The binder covers a surface of the putative metallo-hydrolase YflN, from Bacillota, where an exposed hydrophobic helix lies beside loops and strands rich in charged residues.

Target sequence: MLKGENMEIIEGVNMLDCTEKSHVYLIRDKENILIDTGLPGEAEKILSEIKFMNIELNSIKHILLTHHDIGHVGNAKILQDETGAALWASKEDAPYIIGKKSRLGVKRIIQTFIRYKKPIINYFYNGYENIRGIRVIKTPGHTPGHVIFMYKNVLFTGDLFKIVKENIKLLPKDRNWNQYNLEKSLGLLKNLECEWICPAHGTPIMKNDIWEEFVKKY

Starting binder, a helical miniprotein of 91 residues: SNEIERQLAPLLLELRDVIRAVGEENFSDDQRRQYRAVRKQLIILDVPNDLYNEDNADDEDEQEIYQEKAQSFDIVESLAEAFMASLRASQ

Predicted complex (target, then binder):
Amino acid sequence: MLKGENMEIIEGVNMLDCTEKSHVYLIRDKENILIDTGLPGEAEKILSEIKFMNIELNSIKHILLTHHDIGHVGNAKILQDETGAALWASKEDAPYIIGKKSRLGVKRIIQTFIRYKKPIINYFYNGYENIRGIRVIKTPGHTPGHVIFMYKNVLFTGDLFKIVKENIKLLPKDRNWNQYNLEKSLGLLKNLECEWICPAHGTPIMKNDIWEEFVKKY
Amino acid sequence: SNEIERQLAPLLLELRDVIRAVGEENFSDDQRRQYRAVRKQLIILDVPNDLYNEDNADDEDEQEIYQEKAQSFDIVESLAEAFMASLRASQ
């Protein structure tokens, strides 16, 4: 994509262009909202893209994290500091986000090489909050505290799956904290009314027959 | 999957030990670039890849996952070994 060209999902909802592997979404409403924060080292590009869109940094009032993986929390502290936004996360993922707990196995060793500034979590999702019309849905499985968001007709699905050329693919089992819980969480999707599916990895799609078949499996 | 992880853990523990022996403050500019390249690939190992496969076998997802992890491991291994060799040579 050319510099400054990002994907507009619906009016007021953009997938930022500047992040390579883990998408950051911007919701422009009465209060502007970021969903996730990208990989460490992407903060300057994220801030520059927001400014290029003629959006004041201090107009971003909320940063919503889907889960604790490095590609989603990598710039949470920097973006929080630069915008003044309130950071939201799940209570279950918070120990991982602030570095008090680590996943098991080789990921623990990998984490000794990965560095990011630890954020301050201002609010935990509790299922009763309304964040400017965004519904938060608890979907544990990929991580203990994974959540997805619904805004208008747009569903932000984090790491429930990836979408590659309109094909919906689960992540490898060893990337998931608990496969049984993931599949139970996928079972919630058939009950949601959405027109856009916006994953953290791959390409957003409009709802189609492939989506309808996918959600029926669970 | 476990076989790839069994190989990755000893490699990373060796890398950690070599880095400790040299000290990050003593890295050359080229060694700092090599270290950044290794860390970038470790992050990529943790992030789902973009591979698309149009084949439709039930075991296809398992084959794709194994090949993706093997390719990512090979890249990390190559970069880490070259970096460690550079660090050892500068001792």
């Amino acid at each position: 994509m050319l510099k400054g060209e990002n994907m507009e999902i619906i009016e007021g909802v953009n997938m930022l262009d500047c992040t390579e592997k883990s998408h950051v979404y911007l919701i422009r409403d009465k209060e502007n909202i970021l969903i996730d924060t990208g990989l460490p080292g992407e903060a300057e590009k994220i801030l520059s893209e927001i400014k290029f869109m003629n959006i004041e940094l201090n107009s971003i009032k909320h940063i919503l994290l889907t889960h604790h993986d490095i590609g989603h929390v990598g710039n949470a502290k920097i973006l929080q500091d630069e915008t003044g936004a309130a950071l939201w996360a799940s209570k279950e993922d918070a120990p991982y986000i602030i570095g008090k707990k680590s996943r098991l196995g080789v990921k623990r060793i990998i984490q000794t090489f990965i560095r990011y500034k630890k954020p301050i979590i201002n609010y935990f999702y509790n299922g009763y909050e309304n964040i400017r019309g965004i519904r938060v849905i608890k979907t544990p499985g990929h991580t203990p505290g994974h959540v997805i968001f619904m805004y208008k007709n747009v569903l932000f699905t984090g790491d429930l799956f990836k979408i590659v050329k309109e094909n919906i693919k689960l992540l490898p089992k060893d990337r998931n904290w608990n496969q049984y819980n993931l599949e139970k969480s996928l079972g919630l999707l058939k009950n949601l009314e959405c027109e856009w599916i916006c994953p953290a990895h791959g390409t957003p799609i409009m709802k189609n027959d492939i989506w309808e078949e996918f959600v029926k499996k669970y | 999957s476990n076989e790839i992880e069994r190989q990755l853990a000893p490699l990373l523990l060796e890398l950690r030990d070599v880095i400790r022996a040299v000290g990050e403050e003593n890295f050359s500019d080229d060694q700092r670039r090599q270290y950044r390249a290794v860390r970038k690939q470790l992050i990529i190992l943790d992030v789902p890849n973009d591979l698309y496969n149009e084949d439709n076998a039930d075991d296809e997802d398992e084959q794709e996952i194994y090949q993706e992890k093997a390719q990512s491991f090979d890249i990390v291994e190559s970069l880490a070994e070259a970096f460690m060799a550079s660090l050892r040579a500068s001792q």

At the start, the binder's first two helices gather around the target's Ile109, Ile110 and Phe113. All structures here are computed, and each change in binding reflects how a structure prediction model rates that variant's interface, with nothing measured.

What happens when L15F and R16M in helix 1 are combined with I43W in helix 2?

Prediction: Predicted affinity falls sharply. The binder's Leu15 and, marginally, Arg16 originally meet target Phe113, while its Ile43 rests on target Leu39 and Ile114. The new design cannot be placed reliably on the target. Crowding by the larger rings is plausible, but no single substitution can be blamed.

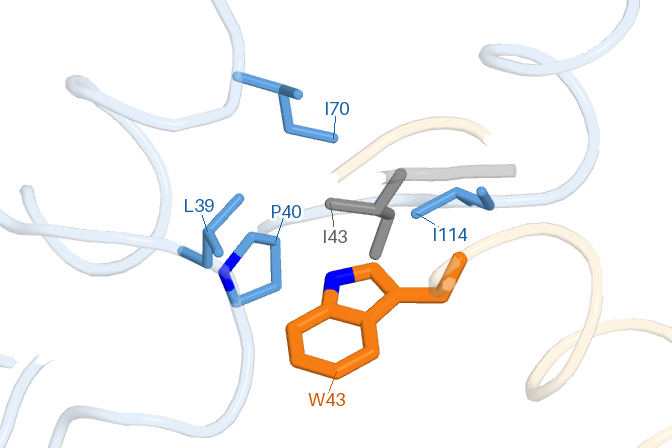
I43W near target Leu39, Pro40 and Ile114, with the old side chain gray, the new one orange and target residues blue. Here and below, any dashes link polar atoms that lie close in one sampled model; a bond that most other predictions lack is treated as absent in the text.

How does the slightly longer side chain of V47L fare in helix 2?

Prediction: Predicted affinity is essentially unchanged. Valine lies against target Lys21, and leucine also reaches target Leu39. The added contact brings no evident benefit, so the starting design remains the template for further substitutions.

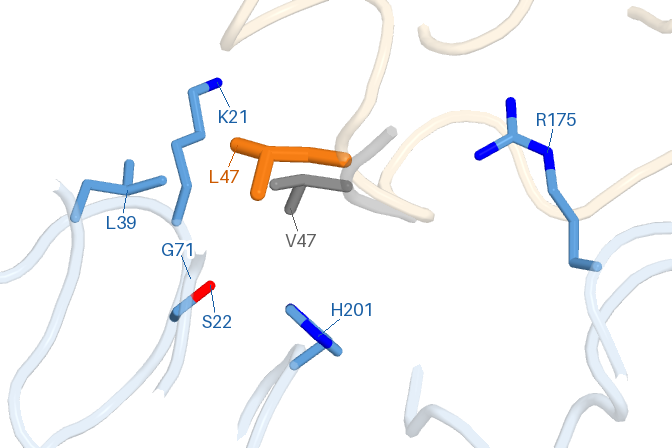
V47L beside target Lys21, Ser22 and Leu39.

What does N2T do at the binder's N-terminus?

Prediction: It brings a large predicted gain, and this design becomes the template. Neither asparagine nor threonine holds a steady contact with the target, so local contacts do not explain the result. Elsewhere, binder Ile43 reaches target Pro40, and the backbone hydrogen bond of binder Asn49 moves from target Lys162 to Arg175.

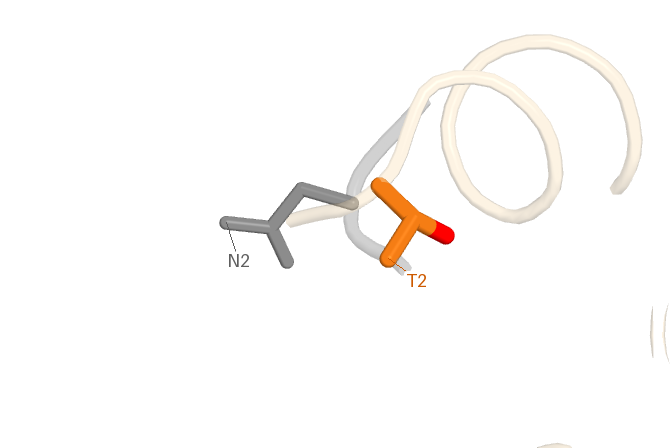
N2T, with the old binder laid onto the new pose and no target residue close enough to draw.

What if N49I puts a hydrophobic side chain into helix 2?

Prediction: The predicted loss is large. The backbone hydrogen bond to target Arg175 disappears, and isoleucine only grazes target Lys162. Binder Asp50 also loses its salt bridge to target Lys107, suggesting that the branched side chain disturbs how this whole stretch sits.

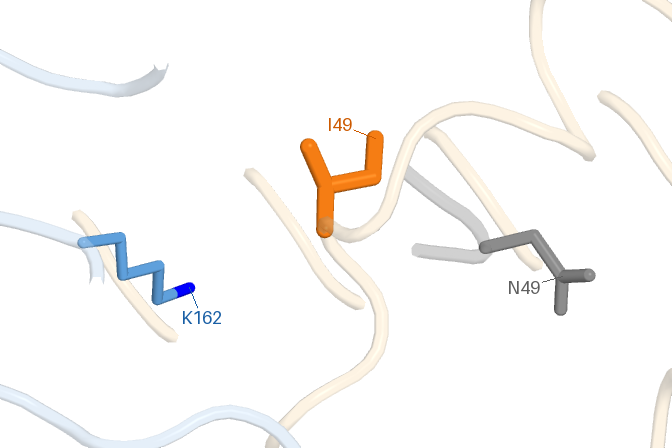
N49I near target Lys162, with the old binder laid onto the new pose.

How does helix 2 respond to L51P?

Prediction: Predicted affinity falls. Leucine nestles against target Lys162 and His201 and makes a backbone hydrogen bond to that lysine. Proline keeps none of this, and the binder shifts. Its rigid ring and missing amide hydrogen probably suit this helical position poorly.

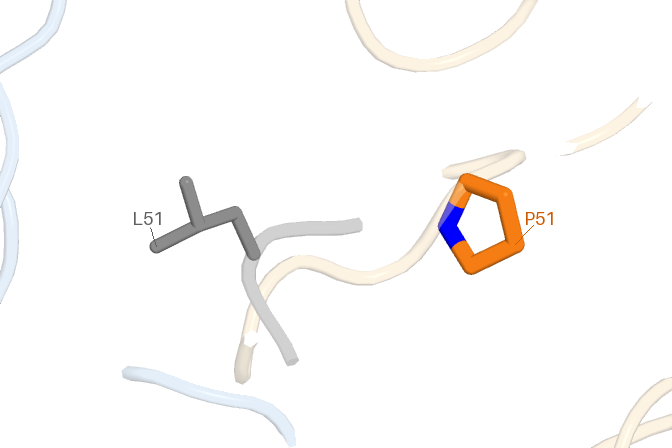
L51P, with the old binder superimposed on the new pose.

What follows from placing an aromatic ring in helix 1 with L12Y?

Prediction: A steep predicted loss follows. Leucine fits among target Ile109, Ile110 and Phe113, whereas the tyrosine design finds no dependable binding arrangement. The space probably accommodates a compact aliphatic group more readily than a ring.

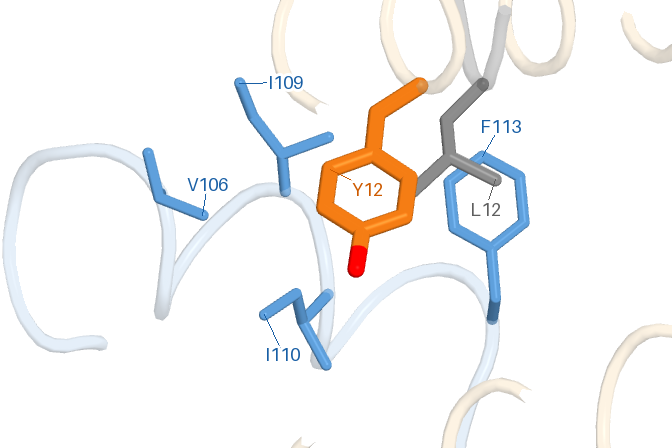
L12Y among target Val106, Ile109, Ile110 and Phe113.

What is the effect of removing a charge from helix 3 with D61V?

Prediction: There is a predicted loss. Valine preserves aspartate's packing against target Val164 and Lys165 but cannot form its salt bridge to that lysine. The charge pair therefore appears to contribute.

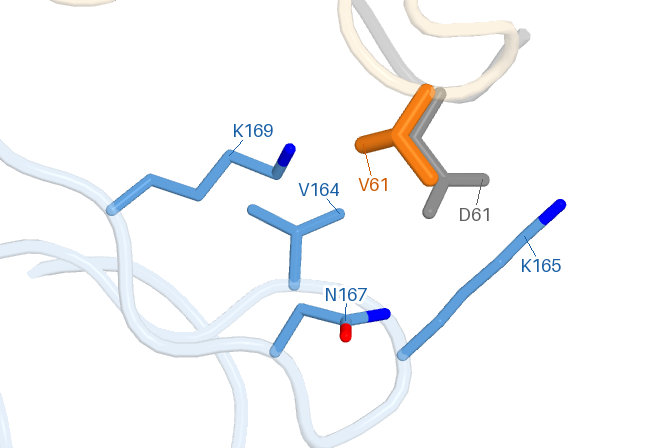
D61V beside target Val164, Lys165 and Lys169.

How does R16L, exchanging a charged side chain for a hydrophobic one in helix 1, turn out?

Prediction: Predicted affinity falls a long way. Arginine only brushes target Phe113, while leucine settles against both it and target Thr112. However, binder Leu8 and Leu12 lose target Ile110, and binder Ile19 loses target Phe113. The local contact may come at the expense of packing along the helix.

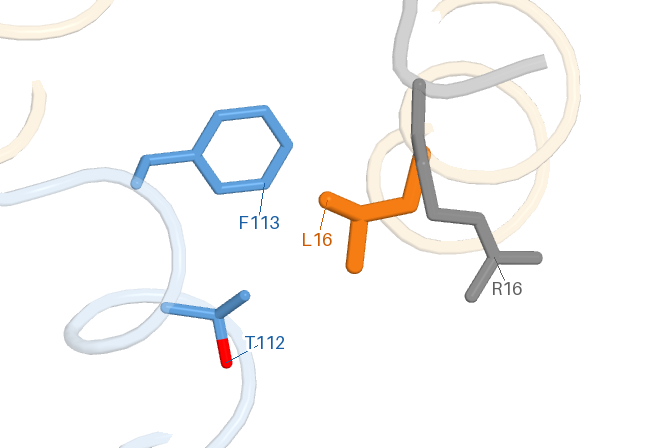
R16L next to target Thr112 and Phe113.

What about a small polar residue in helix 3, through D61S?

Prediction: The design suffers a large predicted loss. Serine retains neither aspartate's salt bridge to target Lys165 nor its packing on that lysine and target Val164, and the binder moves. Since valine keeps the packing and costs less, both packing and charge seem to matter.

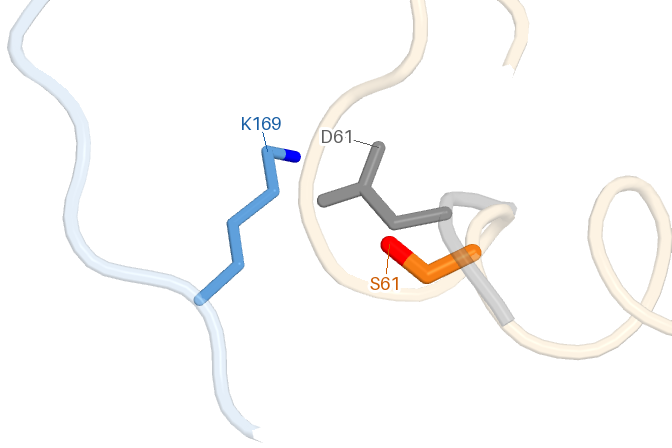
D61S near target Lys169, with the old binder laid onto the new pose.

What happens when D46N turns an acid in helix 2 into an amide?

Prediction: Predicted affinity rises, and D46N joins N2T in the template. Aspartate's salt bridge to target Lys107 gives way to faint contacts with target Leu39, Ile70, Ile110 and Ile114, while binder Ser1 gains a hydrogen bond to target Asp174. A neutral amide may be easier to bury in these hydrophobic surroundings, even at the price of a charge pair.

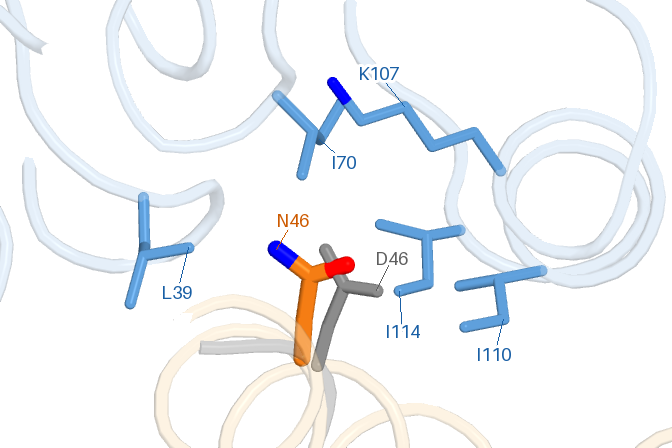
D46N among target Leu39, Ile70, Lys107, Ile110 and Ile114.

How does N49I behave on this updated template?

Prediction: Once more, predicted affinity falls sharply. Asparagine here hydrogen-bonds to target Arg175 through both backbone and side chain, whereas isoleucine merely skims target Ile110 and Arg175. The same result on both templates points to a need for these polar contacts.

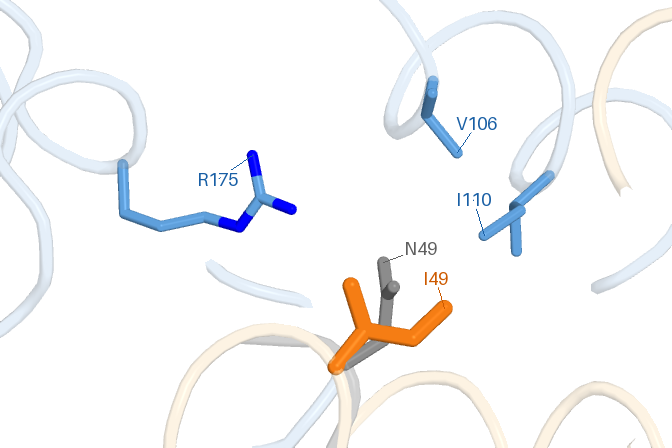
N49I near target Val106, Ile110 and Arg175.

What comes of trimming a helix 3 side chain with Q71A?

Prediction: A large predicted loss results. Neither residue has a lasting target contact, so the cause is unclear. Binder Asn49 loses its backbone hydrogen bond to target Arg175, and binder Asp50 stops packing against that arginine, which suggests an indirect effect.

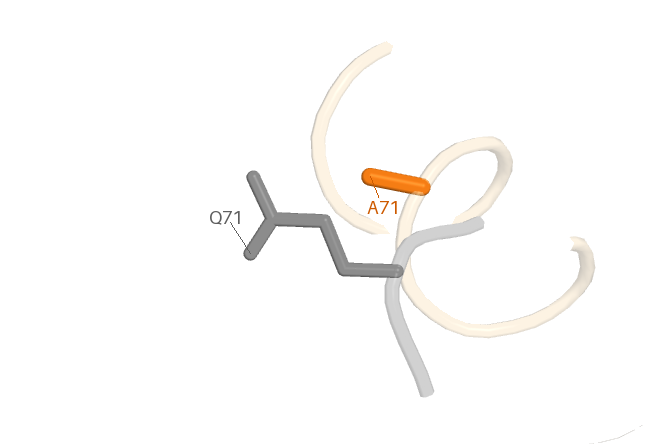
Q71A, with no target residue close enough to draw.

And if D55E lengthens an acid in the loop between helices 2 and 3?

Prediction: Predicted affinity falls steeply. Aspartate lightly touches target Lys173, and glutamate has no stable partner. The binder shifts, losing hydrogen bonds to target Asp174 and Arg175. So slight an original contact hardly explains this, though the loop's shape may be sensitive to the change.

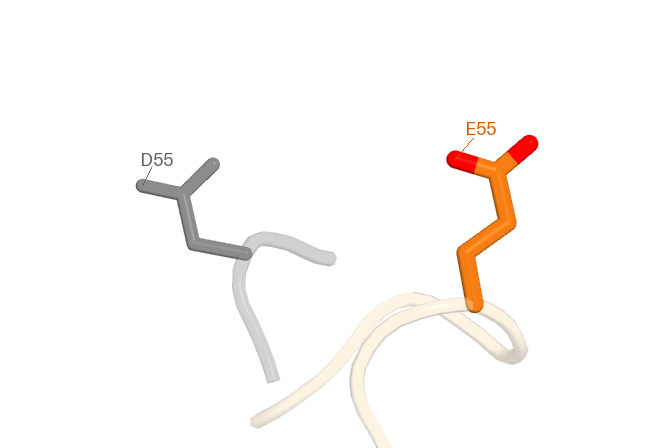
D55E, with the old binder overlaid on the new pose.

What does E5H do near the start of helix 1?

Prediction: It causes a large predicted loss. Glutamate forms a salt bridge with target Arg175, despite lying near the like-charged target Asp174. Histidine makes only glancing contact with target Val106 and Arg175, and the binder is displaced. Losing the attraction seems to outweigh any relief from repulsion.

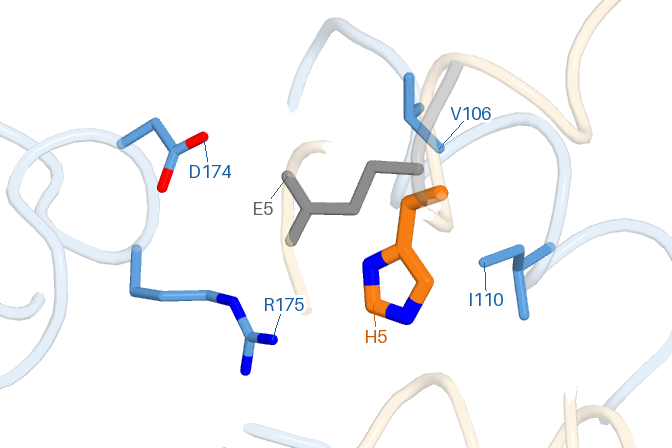
E5H near target Val106, Asp174 and Arg175.

How do the phenylalanines of L12F, Y35F and V47F fare together in helices 1 and 2?

Prediction: Predicted affinity falls far below the template's. Binder position 35 still meets target Phe113, and position 47 still meets target Lys21 and Leu39. Binder Phe12, however, keeps target Phe113 while losing Ile109 and Ile110, and the pose changes. This echoes L12Y, although the combination does not isolate the cause.

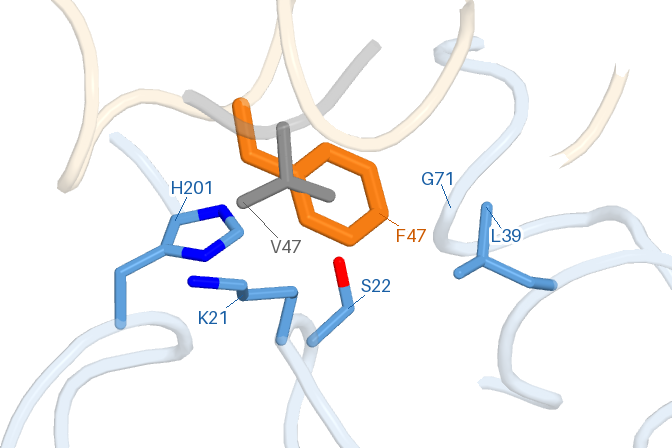
V47F beside target Lys21, Leu39 and His201.

What is the result of changing each helix at once, with E5Y, D50Q and E64D?

Prediction: Predicted affinity holds about level, and the template is kept. The binder's Glu5 and Asp50 give up salt bridges to target Arg175, as does its Glu64 to target Lys165. Binder Gln50 makes only light contacts and Asp64 no steady ones. In possible compensation, binder Tyr5 lies against target Val106 and Ile110, and binder Glu3 pairs with target Arg175.

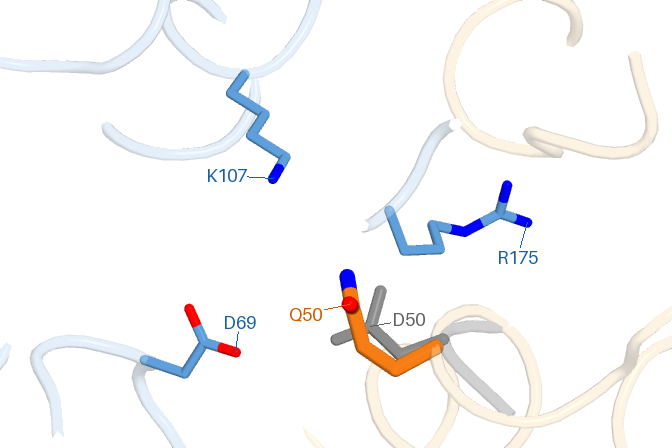
D50Q near target Asp69, Lys107 and Arg175.

What if D61E keeps the charge in helix 3 but extends its reach?

Prediction: The outcome is a predicted loss. Glutamate retains aspartate's contacts with target Val164 and Lys165 and adds a salt bridge to target Lys169. The contacts do not explain the decline, though ordering a more flexible side chain may carry a cost.

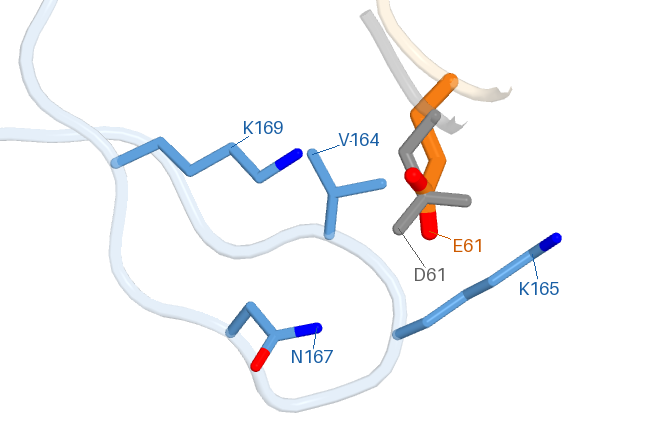
D61E beside target Val164, Lys165 and Lys169.

How does helix 1 respond to E5D, A9Y and R16L together?

Prediction: Predicted affinity rises, and all three substitutions are carried forward. Binder Asp5 keeps the salt bridge to target Arg175, and Leu16 rests on target Phe113 as arginine does in this template. Where binder Ala9 scarcely reaches target Ile109, tyrosine spreads across target Val106, Lys107 and Ile109, hydrogen-bonding to the Lys107 backbone and to Arg175. That makes tyrosine a plausible contributor, but its effect is not isolated. R16L, costly alone on an earlier template, is tolerated in this setting.

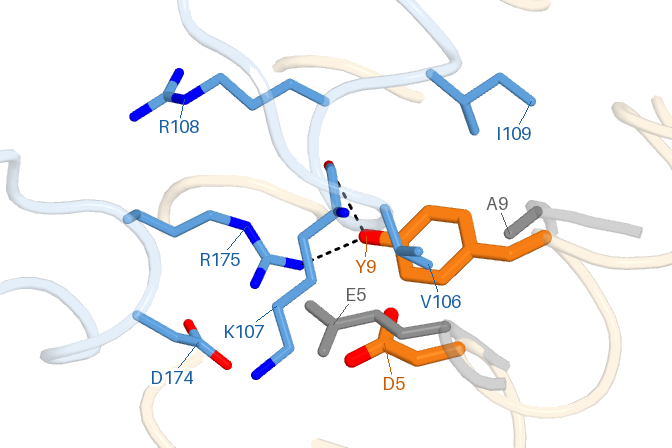
A9Y and E5D near target Val106, Lys107, Ile109 and Arg175.

This design is the best overall, carrying N2T, E5D, A9Y, R16L and D46N. Its predicted affinity is far above that of the start, and its interface is modelled with confidence.

Final sequence: STEIDRQLYPLLLELLDVIRAVGEENFSDDQRRQYRAVRKQLIILNVPNDLYNEDNADDEDEQEIYQEKAQSFDIVESLAEAFMASLRASQ

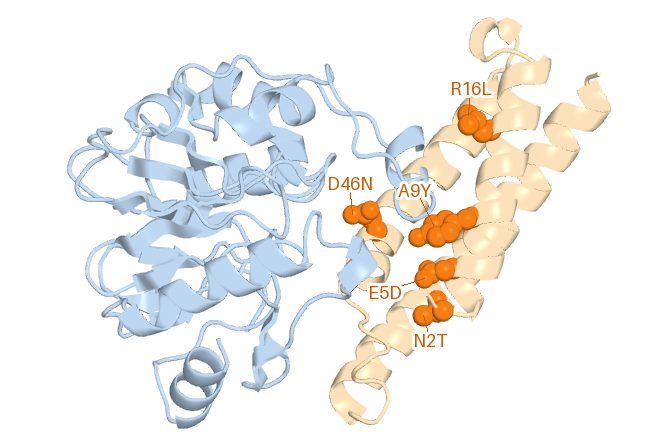
The final complex, with the target pale blue, the binder pale orange and side chains that differ from the start as orange spheres.

The predictions favor a hydrophobic face around target Ile109, Ile110 and Phe113, supplied by binder Leu8, Leu12, Leu15, Ile19, Tyr35 and Leu42, with Ile43 and Val47 covering target Leu39. The best design extends this face with Tyr9, alongside Asp5 and Leu16. On the binder, neutral asparagine is preferred to aspartate at position 46, and threonine to asparagine at position 2.

Around that core, the predictions favor closely fitted polar contacts: an acid at binder position 5 and asparagine at 49 facing target Arg175, the backbone and side chain of binder Leu51 against target Lys162, and specifically aspartate at binder position 61 beside target Lys165. They argue against aromatic rings at binder position 12, isoleucine at 49 and proline at 51, and against assuming that binder Asp55 and Gln71 are free to change because they have little or no contact with the target.